A surface that mixes hydrocarbon with charge poses a double problem for a binder, which must cover the nonpolar groups without depriving the polar ones of water or a partner. The site studied here, on a xylose isomerase-like TIM barrel domain-containing protein from Gammaproteobacteria, was of this kind: its helices and loops presented leucine, alanine and proline among glutamate, glutamine and arginine.

Target sequence: MSLVSVSTAAYDGYGFDVILASLARCGVRNVEIAFIEGYVEAFTDEDLSKRYAAELREEMQRHGQQCHYFSGHIDLGQQDAPQRLEARCRFAAELGAKHVITNAASLTVSEQFLAHAGELAAIAGHHGVRILLENPGNRDPNLLDRAAHIEPLLAQLDSDVFGINFDVGNLLSHCPDLDPLADGLQALSQADHFHIKPCRVVPDGYDFTPLGEGDIDDACLVRHLDARNVPFSLELPFRLHRDLDAQPWRDNSPLTLDHIERQLKQSLAWMSDILS

Starting minibinder, 94 residues: DEEKKVRILAIILAFQIADMLNKAGMNKNAPKYIKNITKALMKLDKEKLEKIKKLMQEFKKNDDGDKEKFKEFLQKVADIAGEHGDEIKEVIKN

Modelled complex:
């Protein structure tokens, strides 16, 4: 059985005390803490303090929960990426996570990313964490758009530190001409972790759904992941949408906890059925 | 510096050739093929990489995903790579 986590992105708009209690009611023991710009309500790097990480870790422990993967997406090609990554690595380490999930770099800043990748690796190594690079969904060309880009990208990076978090759901909006399942299956032998993010094409863009309701055969993907013992997270950003240009937007109001819990419990039951 | 810029050019070319490889339907063993092409390109000097860049730009104008046309393109890349072309020739055989 693969290690399966649930991302806190499903609960956008709620404080983590509420989120962790709700995840506990749903029987979730492995939590992926998410601070993702554009996916969740606004935060600053000051919110990523050691004190706050320690508080979250204690609260997770009270619920019998733990965090293996921290989602702290930034563009690693930006001039301030080393400072911002350090904050995320420090936060993740204090949470007890061994992995930070982030994006690689937009092509427009790809030279800067490659130029300071050694510094980024040293920062992550200092904090005892690995960096898992994730393909984006916003149609902005990146150093990591799809599975074909994994090997050339990793060839330039310290493989002890850098790995891949592959998100097949992002391919639907990021690379609309691809077969996303086929691309995800190509990534199986190369990625360290996956996000399962069911996505559906709608007339005005893209919606995110519970498991089993998206346009990608996630059942096939999940079965392959489980058969290979590849860890993955359920990333179910119910409040999030992408427009026709693949740009993210969120519903004005948070979804109710009752709604989120029903959709999450439904998704967990669906996954249990396909893996049984 | 200049050495890093040459390596970046090699990686960008590797990305684009990897895209063309997938478009050509060479999905079986794609990670291995892409690794071999990447290794070859990273050994080349700037002059050879610029020649390959120009060759790729011409190929992309009419790239319809035909596998045999892509293999012909790769043969020309291997010829430019000279002594470093053996890893690319392995891809062509399949």
């Amino acid at each position: 059985m693969s290690l399966v986590s649930v991302s806190t992105a499903a609960y956008d708009g709620y404080g983590f005390d509420v989120i962790l209690a709700s995840l506990a009611r749903c029987g979730v023991r492995n939590v992926e803490i998410a601070f993702i710009e554009g996916y969740v309500e606004a935060f600053t790097d000051e919110d990523l303090s050691k004190r706050y990480a320690a508080e979250l870790r204690e609260e997770m422990q009270r619920h019998g929960q733990q965090c293996h993967y921290f989602s702290g997406h930034i563009d690693l090609g930006q001039q301030d990426a080393p400072q911002r990554l350090e904050a995320r690595c420090r936060f993740a380490a204090e949470l007890g996570a061994k992995h930070v999930i982030t994006n690689a770099a937009s092509l427009t800043v790809s030279e800067q990313f490659l130029a300071h990748a050694g510094e980024l690796a040293a920062i992550a190594g200092h904090h005892g964490v690995r960096i898992l690079l994730e393909n984006p969904g916003n149609r902005d060309p990146n150093l990591l758009d799809r599975a074909a880009h994994i090997e050339p990208l990793l060839a330039q990076l310290d493989s002890d530190v850098f790995g891949i978090n592959f998100d097949v759901g992002n391919l639907l909006s990021h690379c609309p001409d691809l077969d996303p399942l086929a691309d995800g299956l190509q990534a199986l032998s190369q990625a360290d972790h996956f996000h399962i993010k069911p996505c559906r094409v709608v007339p005005d863009g893209y919606d995110f759904t519970p498991l089993g309701e998206g346009d990608i055969d996630d059942a096939c993907l999940v079965r392959h992941l489980d058969a290979r013992n590849v860890p993955f997270s359920l990333e179910l950003p119910f409040r999030l949408h992408r427009d026709l240009d693949a740009q993210p937007w969120r519903d004005n109001s948070p979804l109710t906890l009752d709604h989120i819990e029903r959709q999450l419990k439904q998704s967990l039951a669906w996954m249990s059925d396909i893996l049984s | 510096d200049e050495e890093k810029k040459v390596r970046i050019l090699a990686i960008i070319l590797a990305f684009q050739i990897a895209d063309m490889l997938n478009k050509a339907g060479m999905n079986k063993n794609a990670p291995k093929y892409i690794k071999n092409i990447t290794k070859a390109l990273m050994k080349l000097d700037k002059e050879k990489l610029e020649k390959i860049k120009k060759l790729m730009q011409e190929f992309k104008k009419n790239d319809d995903g035909d596998k045999e046309k892509f293999k012909e393109f790769l043969q020309k890349v291997a010829d430019i790579a000279g002594e470093h072309g053996d890893e690319i020739k392995e891809v062509i055989k399949n």

The binder met the site with its first two helices. Each variant was compared with the parent sequence, meaning the best design up to that point. All structures and effects were computed, and none was confirmed by experiment.

## Variant 1: I11->M

With I11->M, the binder was predicted to end up binding far worse. The isoleucine, in helix 1, had rested against target Q156, whereas the variant could not be placed reliably on the target. No new contacts were therefore available to explain the loss.

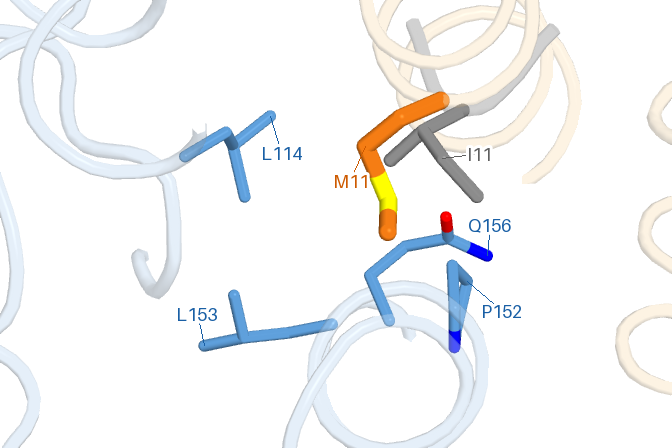
I11->M near target L114, P152, L153 and Q156, with the old side chain gray, the new one orange and target residues blue. Throughout, dashed lines are the polar contacts of just the one model drawn; the description keeps to bonds found in a majority of the models.

## Variant 2: K4->R

Predicted affinity following K4->R increased greatly, and the mutation was carried forward. Near the start of helix 1, lysine had only grazed target A115, while arginine lay against both L114 and A115. Its broad guanidinium group may have covered this nonpolar patch better in this background.

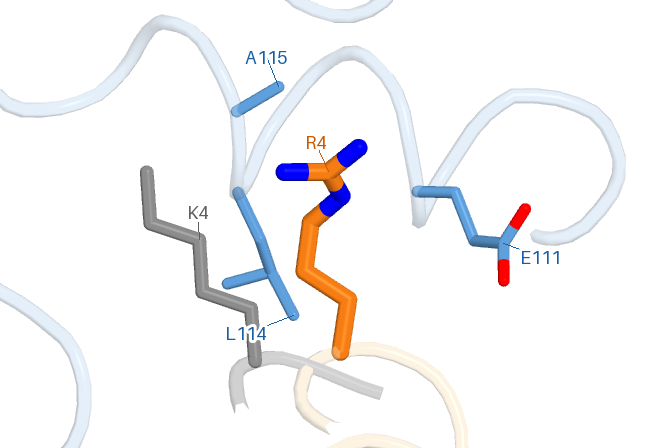
K4->R beside target E111, L114 and A115.

## Variant 3: A14->Y

If A14->Y was introduced, binding was expected to weaken sharply. The helix 1 alanine had sat against target P152, and no dependable pose emerged with tyrosine. A space fitted to a methyl group probably could not admit an aromatic ring.

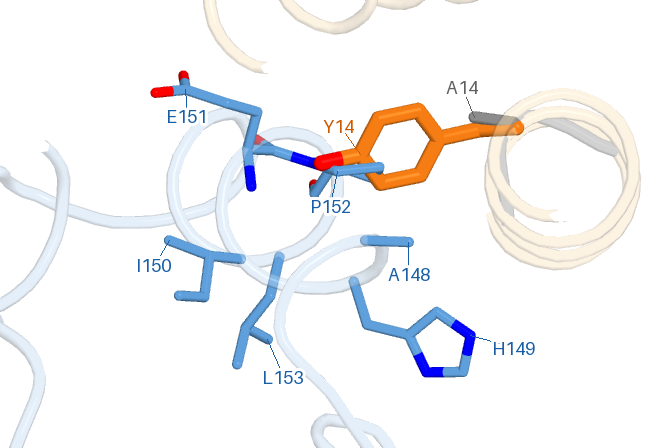
A14->Y laid onto the parent pose, with target A148 through L153.

## Variant 4: I11->M

Taken on its own in the R4 background, I11->M appeared to favor modelled binding, and it was retained. Isoleucine had touched target L114 and Q156; methionine also reached L143, P152 and L153, and binder R7 gained a backbone hydrogen bond to target Q156. The flexible chain plausibly spread further over the nonpolar surface, although its earlier failure showed that the benefit depended on context.

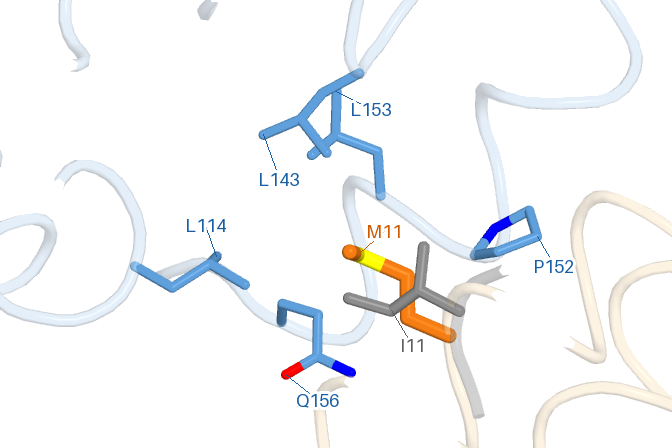
I11->M among target L114, L143, P152, L153 and Q156.

## Variant 5: F15->M

When introduced into this binder, F15->M greatly improved predicted binding and joined the parent sequence. Both side chains reached from helix 1 to target L143, H149, P152 and L153. New packing appeared elsewhere, between binder K5 and target E111 and between binder D19 and target R146, suggesting that methionine let the helix settle better than the rigid ring had.

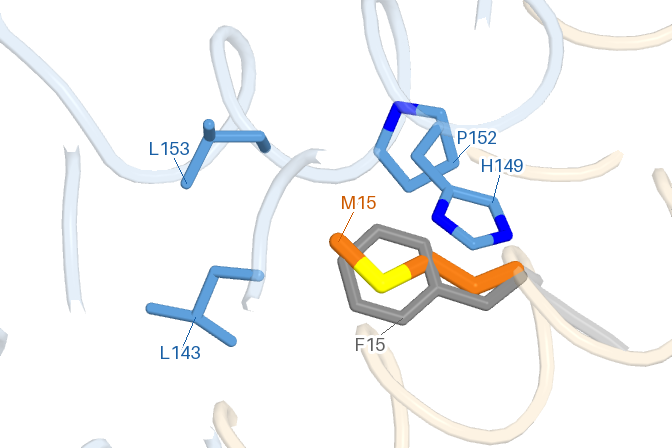
F15->M against target L143, H149, P152 and L153.

## Variant 6: I12->V

As for I12->V, the modelled binder bound about as well as before, and the parent sequence was kept. Isoleucine in helix 1 had brushed target L107 and L143. Valine made no persistent contact, and binder M15 lost target L143, but these contacts seemed dispensable.

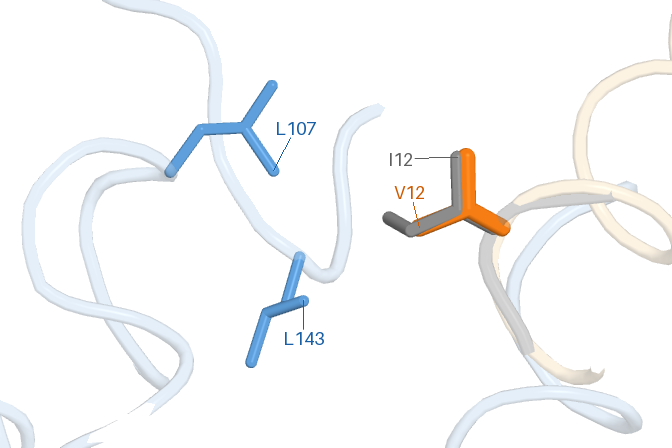
I12->V near target L107 and L143.

## Variant 7: K35->T

Computed affinity following K35->T fell far below that of the parent sequence. This helix 2 position still touched target E151, but binder K5, M15 and D19 lost their packing with target E111, L153 and R146, respectively, while binder N22 gained packing with R146. Removing a long, positive side chain beside a glutamate may have shifted the whole interface.

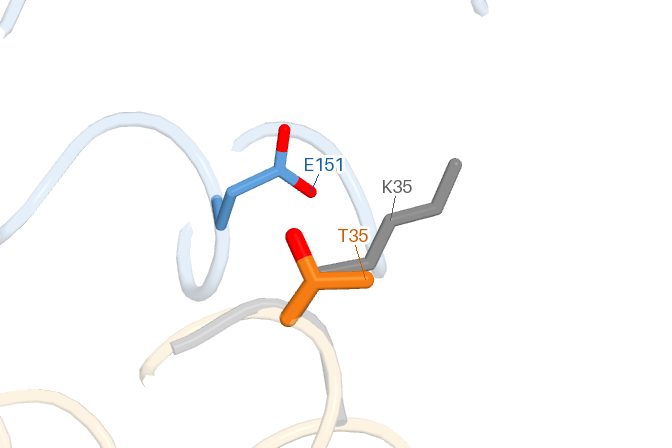
K35->T beside target E151.

## Variant 8: K5->F

If K5->F was introduced, binding was predicted to stay about the same, and the mutation was not adopted. The helix 1 lysine had leaned on target E111, whereas phenylalanine found no stable partner, and binder R4 parted from target L114. This end of the interface appeared tolerant.

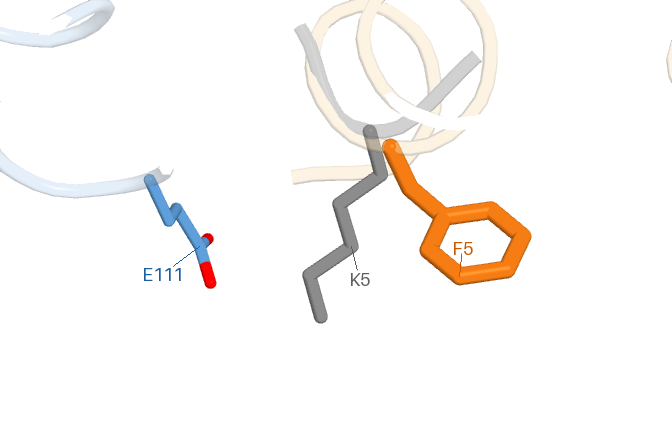
K5->F near target E111.

## Variant 9: M11->T

By itself, M11->T appeared neutral for predicted binding, and methionine stayed. Threonine gave up target L143 and L153 but kept P152 and Q156, forming a hydrogen bond to the latter. That bond may have offset the reduced packing, which extended to binder R4, M15 and D19.

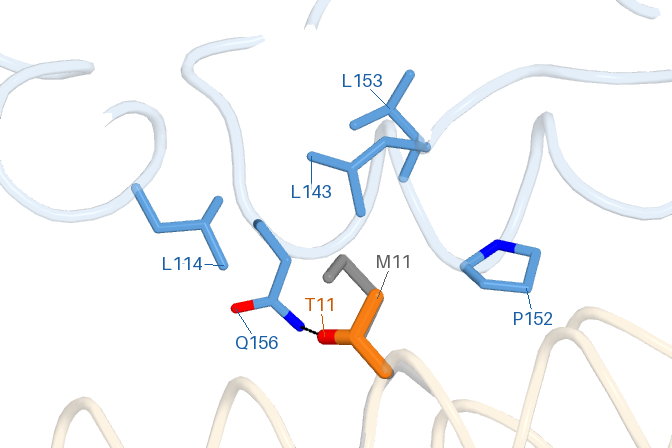
M11->T with target L114, L143, P152, L153 and Q156.

## Variant 10: A14->R

Once introduced, A14->R severely impaired modelled binding. The close approach of alanine to target P152 gave way to a complex with no reliable arrangement. Since arginine and tyrosine differ in chemistry but share bulk, crowding was the likeliest cause.

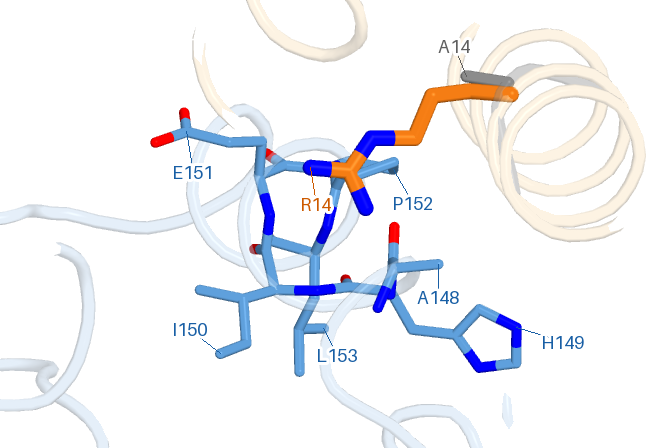
A14->R superimposed on the parent pose, with target A148 through L153.

## Variant 11: I12->S

With I12->S, the binder ended up binding far worse in the prediction, and its position on the target became uncertain. The glancing contacts of isoleucine with target L107 and L143 did not explain so large an effect. Because valine was tolerated, a nonpolar side chain here may have supported the binder's own fold.

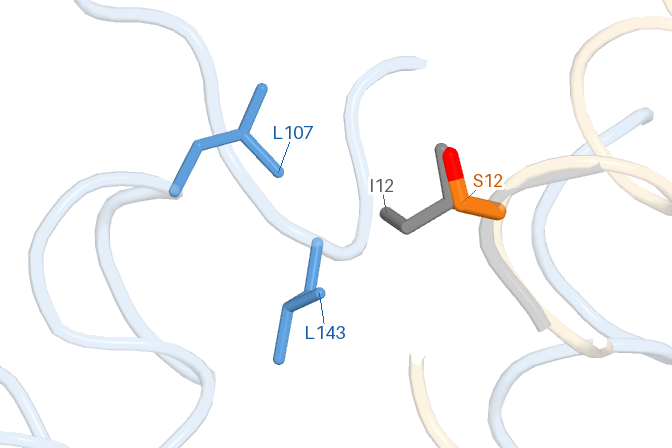
I12->S laid onto the parent pose near target L107 and L143.

## Variant 12: P31->I

Predicted affinity following P31->I decreased steeply. The proline, in helix 2, had nestled against target Q186 and Q190, and the variant yielded no trustworthy pose. Either the compact shape of the ring or its restraint on the backbone could have mattered.

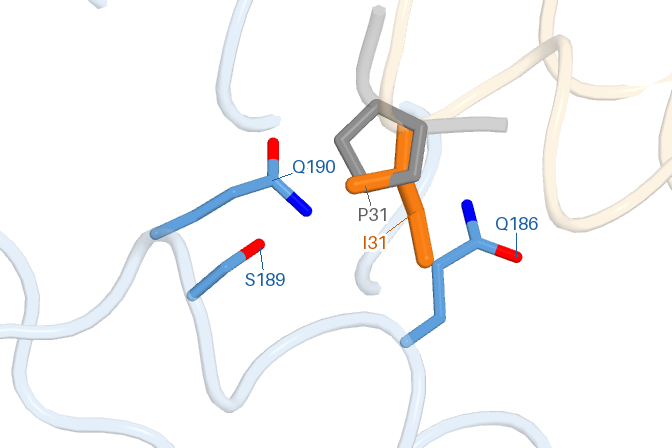
P31->I superimposed on the parent pose near target Q186, S189 and Q190.

## Variant 13: M11->I

If the reversion M11->I was made, binding was expected to stay about the same, and the parent sequence stood. Isoleucine touched target L114 and Q156 but not L143, P152 or L153; binder I8 gained target S110, while binder M15 lost L153. With M15 present, the longer reach of M11 apparently mattered less.

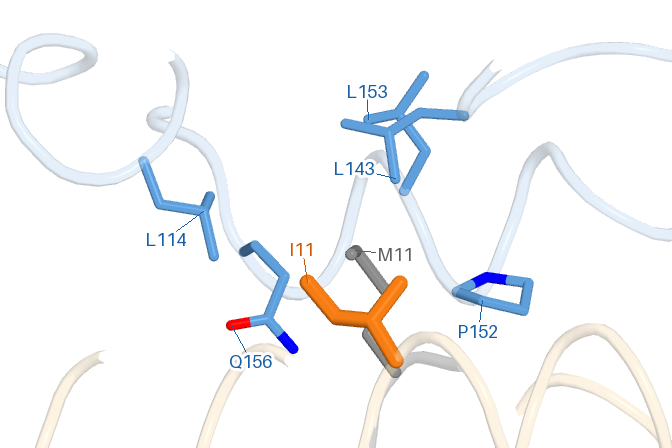
M11->I among target L114, L143, P152, L153 and Q156.

## Variant 14: P31->E

Taken alone, P31->E appeared to strongly disfavor computed binding. Glutamate kept target Q190 and formed a hydrogen bond to S189, but lost Q186. Packing against target R146 passed from binder D19 to N22, and binder I34 gained target E151. An added polar contact evidently could not replace the geometry of proline.

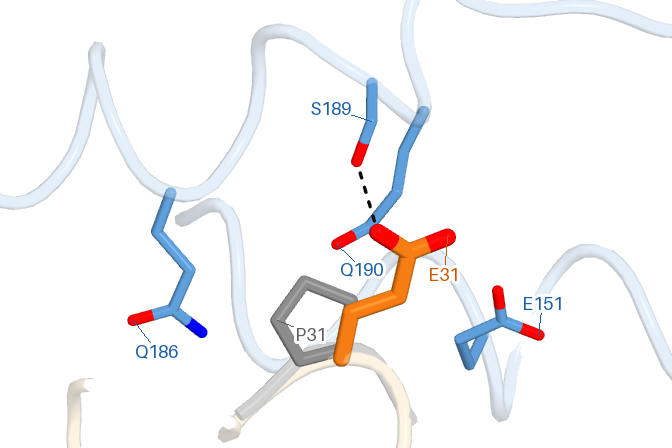
P31->E with target E151, Q186, S189 and Q190.

## Variant 15: R4->T

When introduced, R4->T had little effect on predicted binding, and arginine was kept. Threonine merely skimmed target E111 and L114, where arginine had covered L114 and A115. The contacts did not explain this tolerance, though the methionines acquired since K4->R may have reduced reliance on this position.

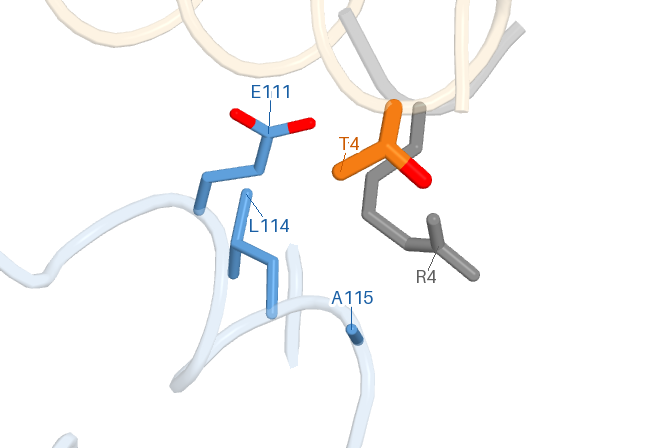
R4->T beside target E111, L114 and A115.

## Variant 16: I34->M

As for I34->M, the binder was predicted to bind far worse. The helix 2 isoleucine had covered target A148 and P152, whereas methionine lay against E151. Target R146 lost its packing with binder D19 and its hydrogen bond with binder N22, and binder M15 lost target L153. The branched shape thus seemed to matter beyond hydrophobicity alone.

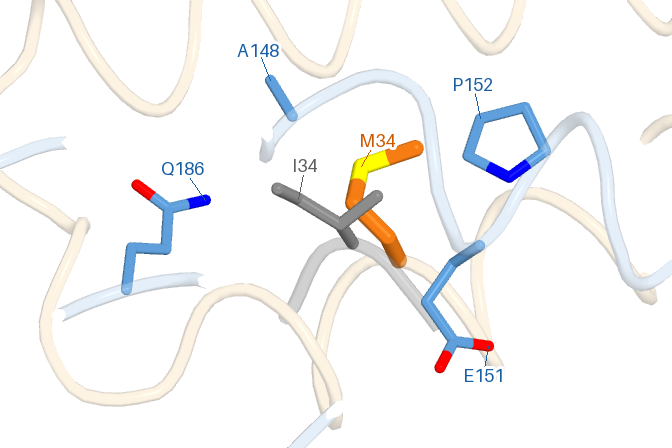
I34->M with target A148, E151, P152 and Q186.

## Variant 17: D19->L

Modelled affinity following D19->L dropped sharply. The helix 1 aspartate had lain against target R146, forming a salt bridge with it and a hydrogen bond with target H149. Leucine could supply neither bond, which probably explained why no well-defined complex was obtained.

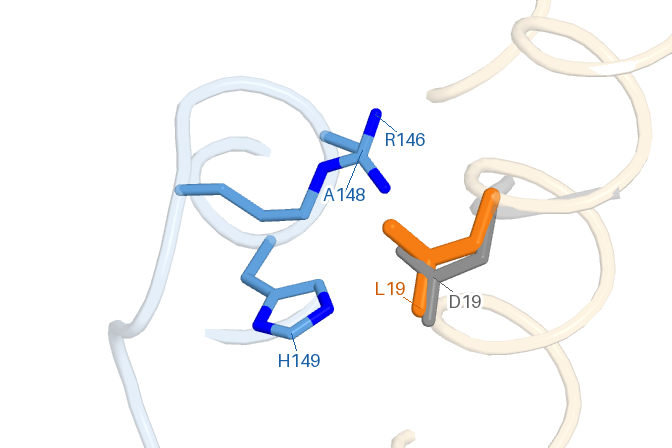
D19->L laid onto the parent pose near target R146, A148 and H149.

## Requirements of the site

The best design was variant 5, carrying K4->R + I11->M + F15->M. Its interface was modelled with confidence, and it was predicted to bind far better than the start.

Final sequence: DEERKVRILAMILAMQIADMLNKAGMNKNAPKYIKNITKALMKLDKEKLEKIKKLMQEFKKNDDGDKEKFKEFLQKVADIAGEHGDEIKEVIKN

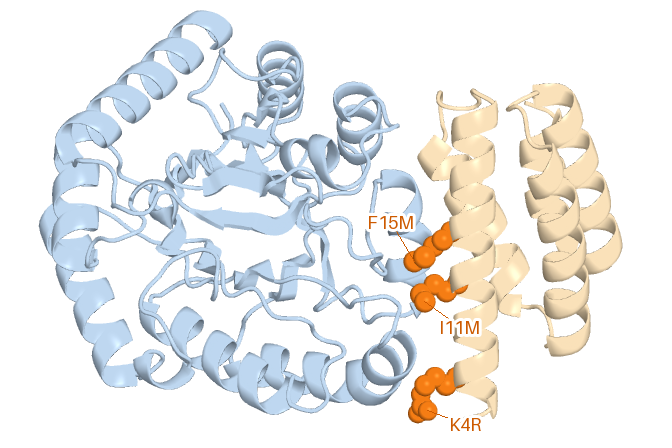
The final complex, with the target pale blue, the binder pale orange and the mutated side chains R4, M11 and M15 as orange spheres.

The predictions favored a closely fitted nonpolar center around target P152: a small alanine at binder position 14, flexible methionine rather than phenylalanine at 15, and branched isoleucine at 34. Around it, they favored binder D19 paired with target R146 and H149, binder P31 against target Q186 and Q190, and binder K35 beside target E151.

Binder R4 and M11 helped when introduced but were individually replaceable in the final background, and position 5 accepted lysine or phenylalanine. The changes predicted to be most harmful to that design were bulk at 14, serine in place of a nonpolar residue at 12, loss of the charged side chains at 19 or 35, replacement of proline at 31, and methionine at 34.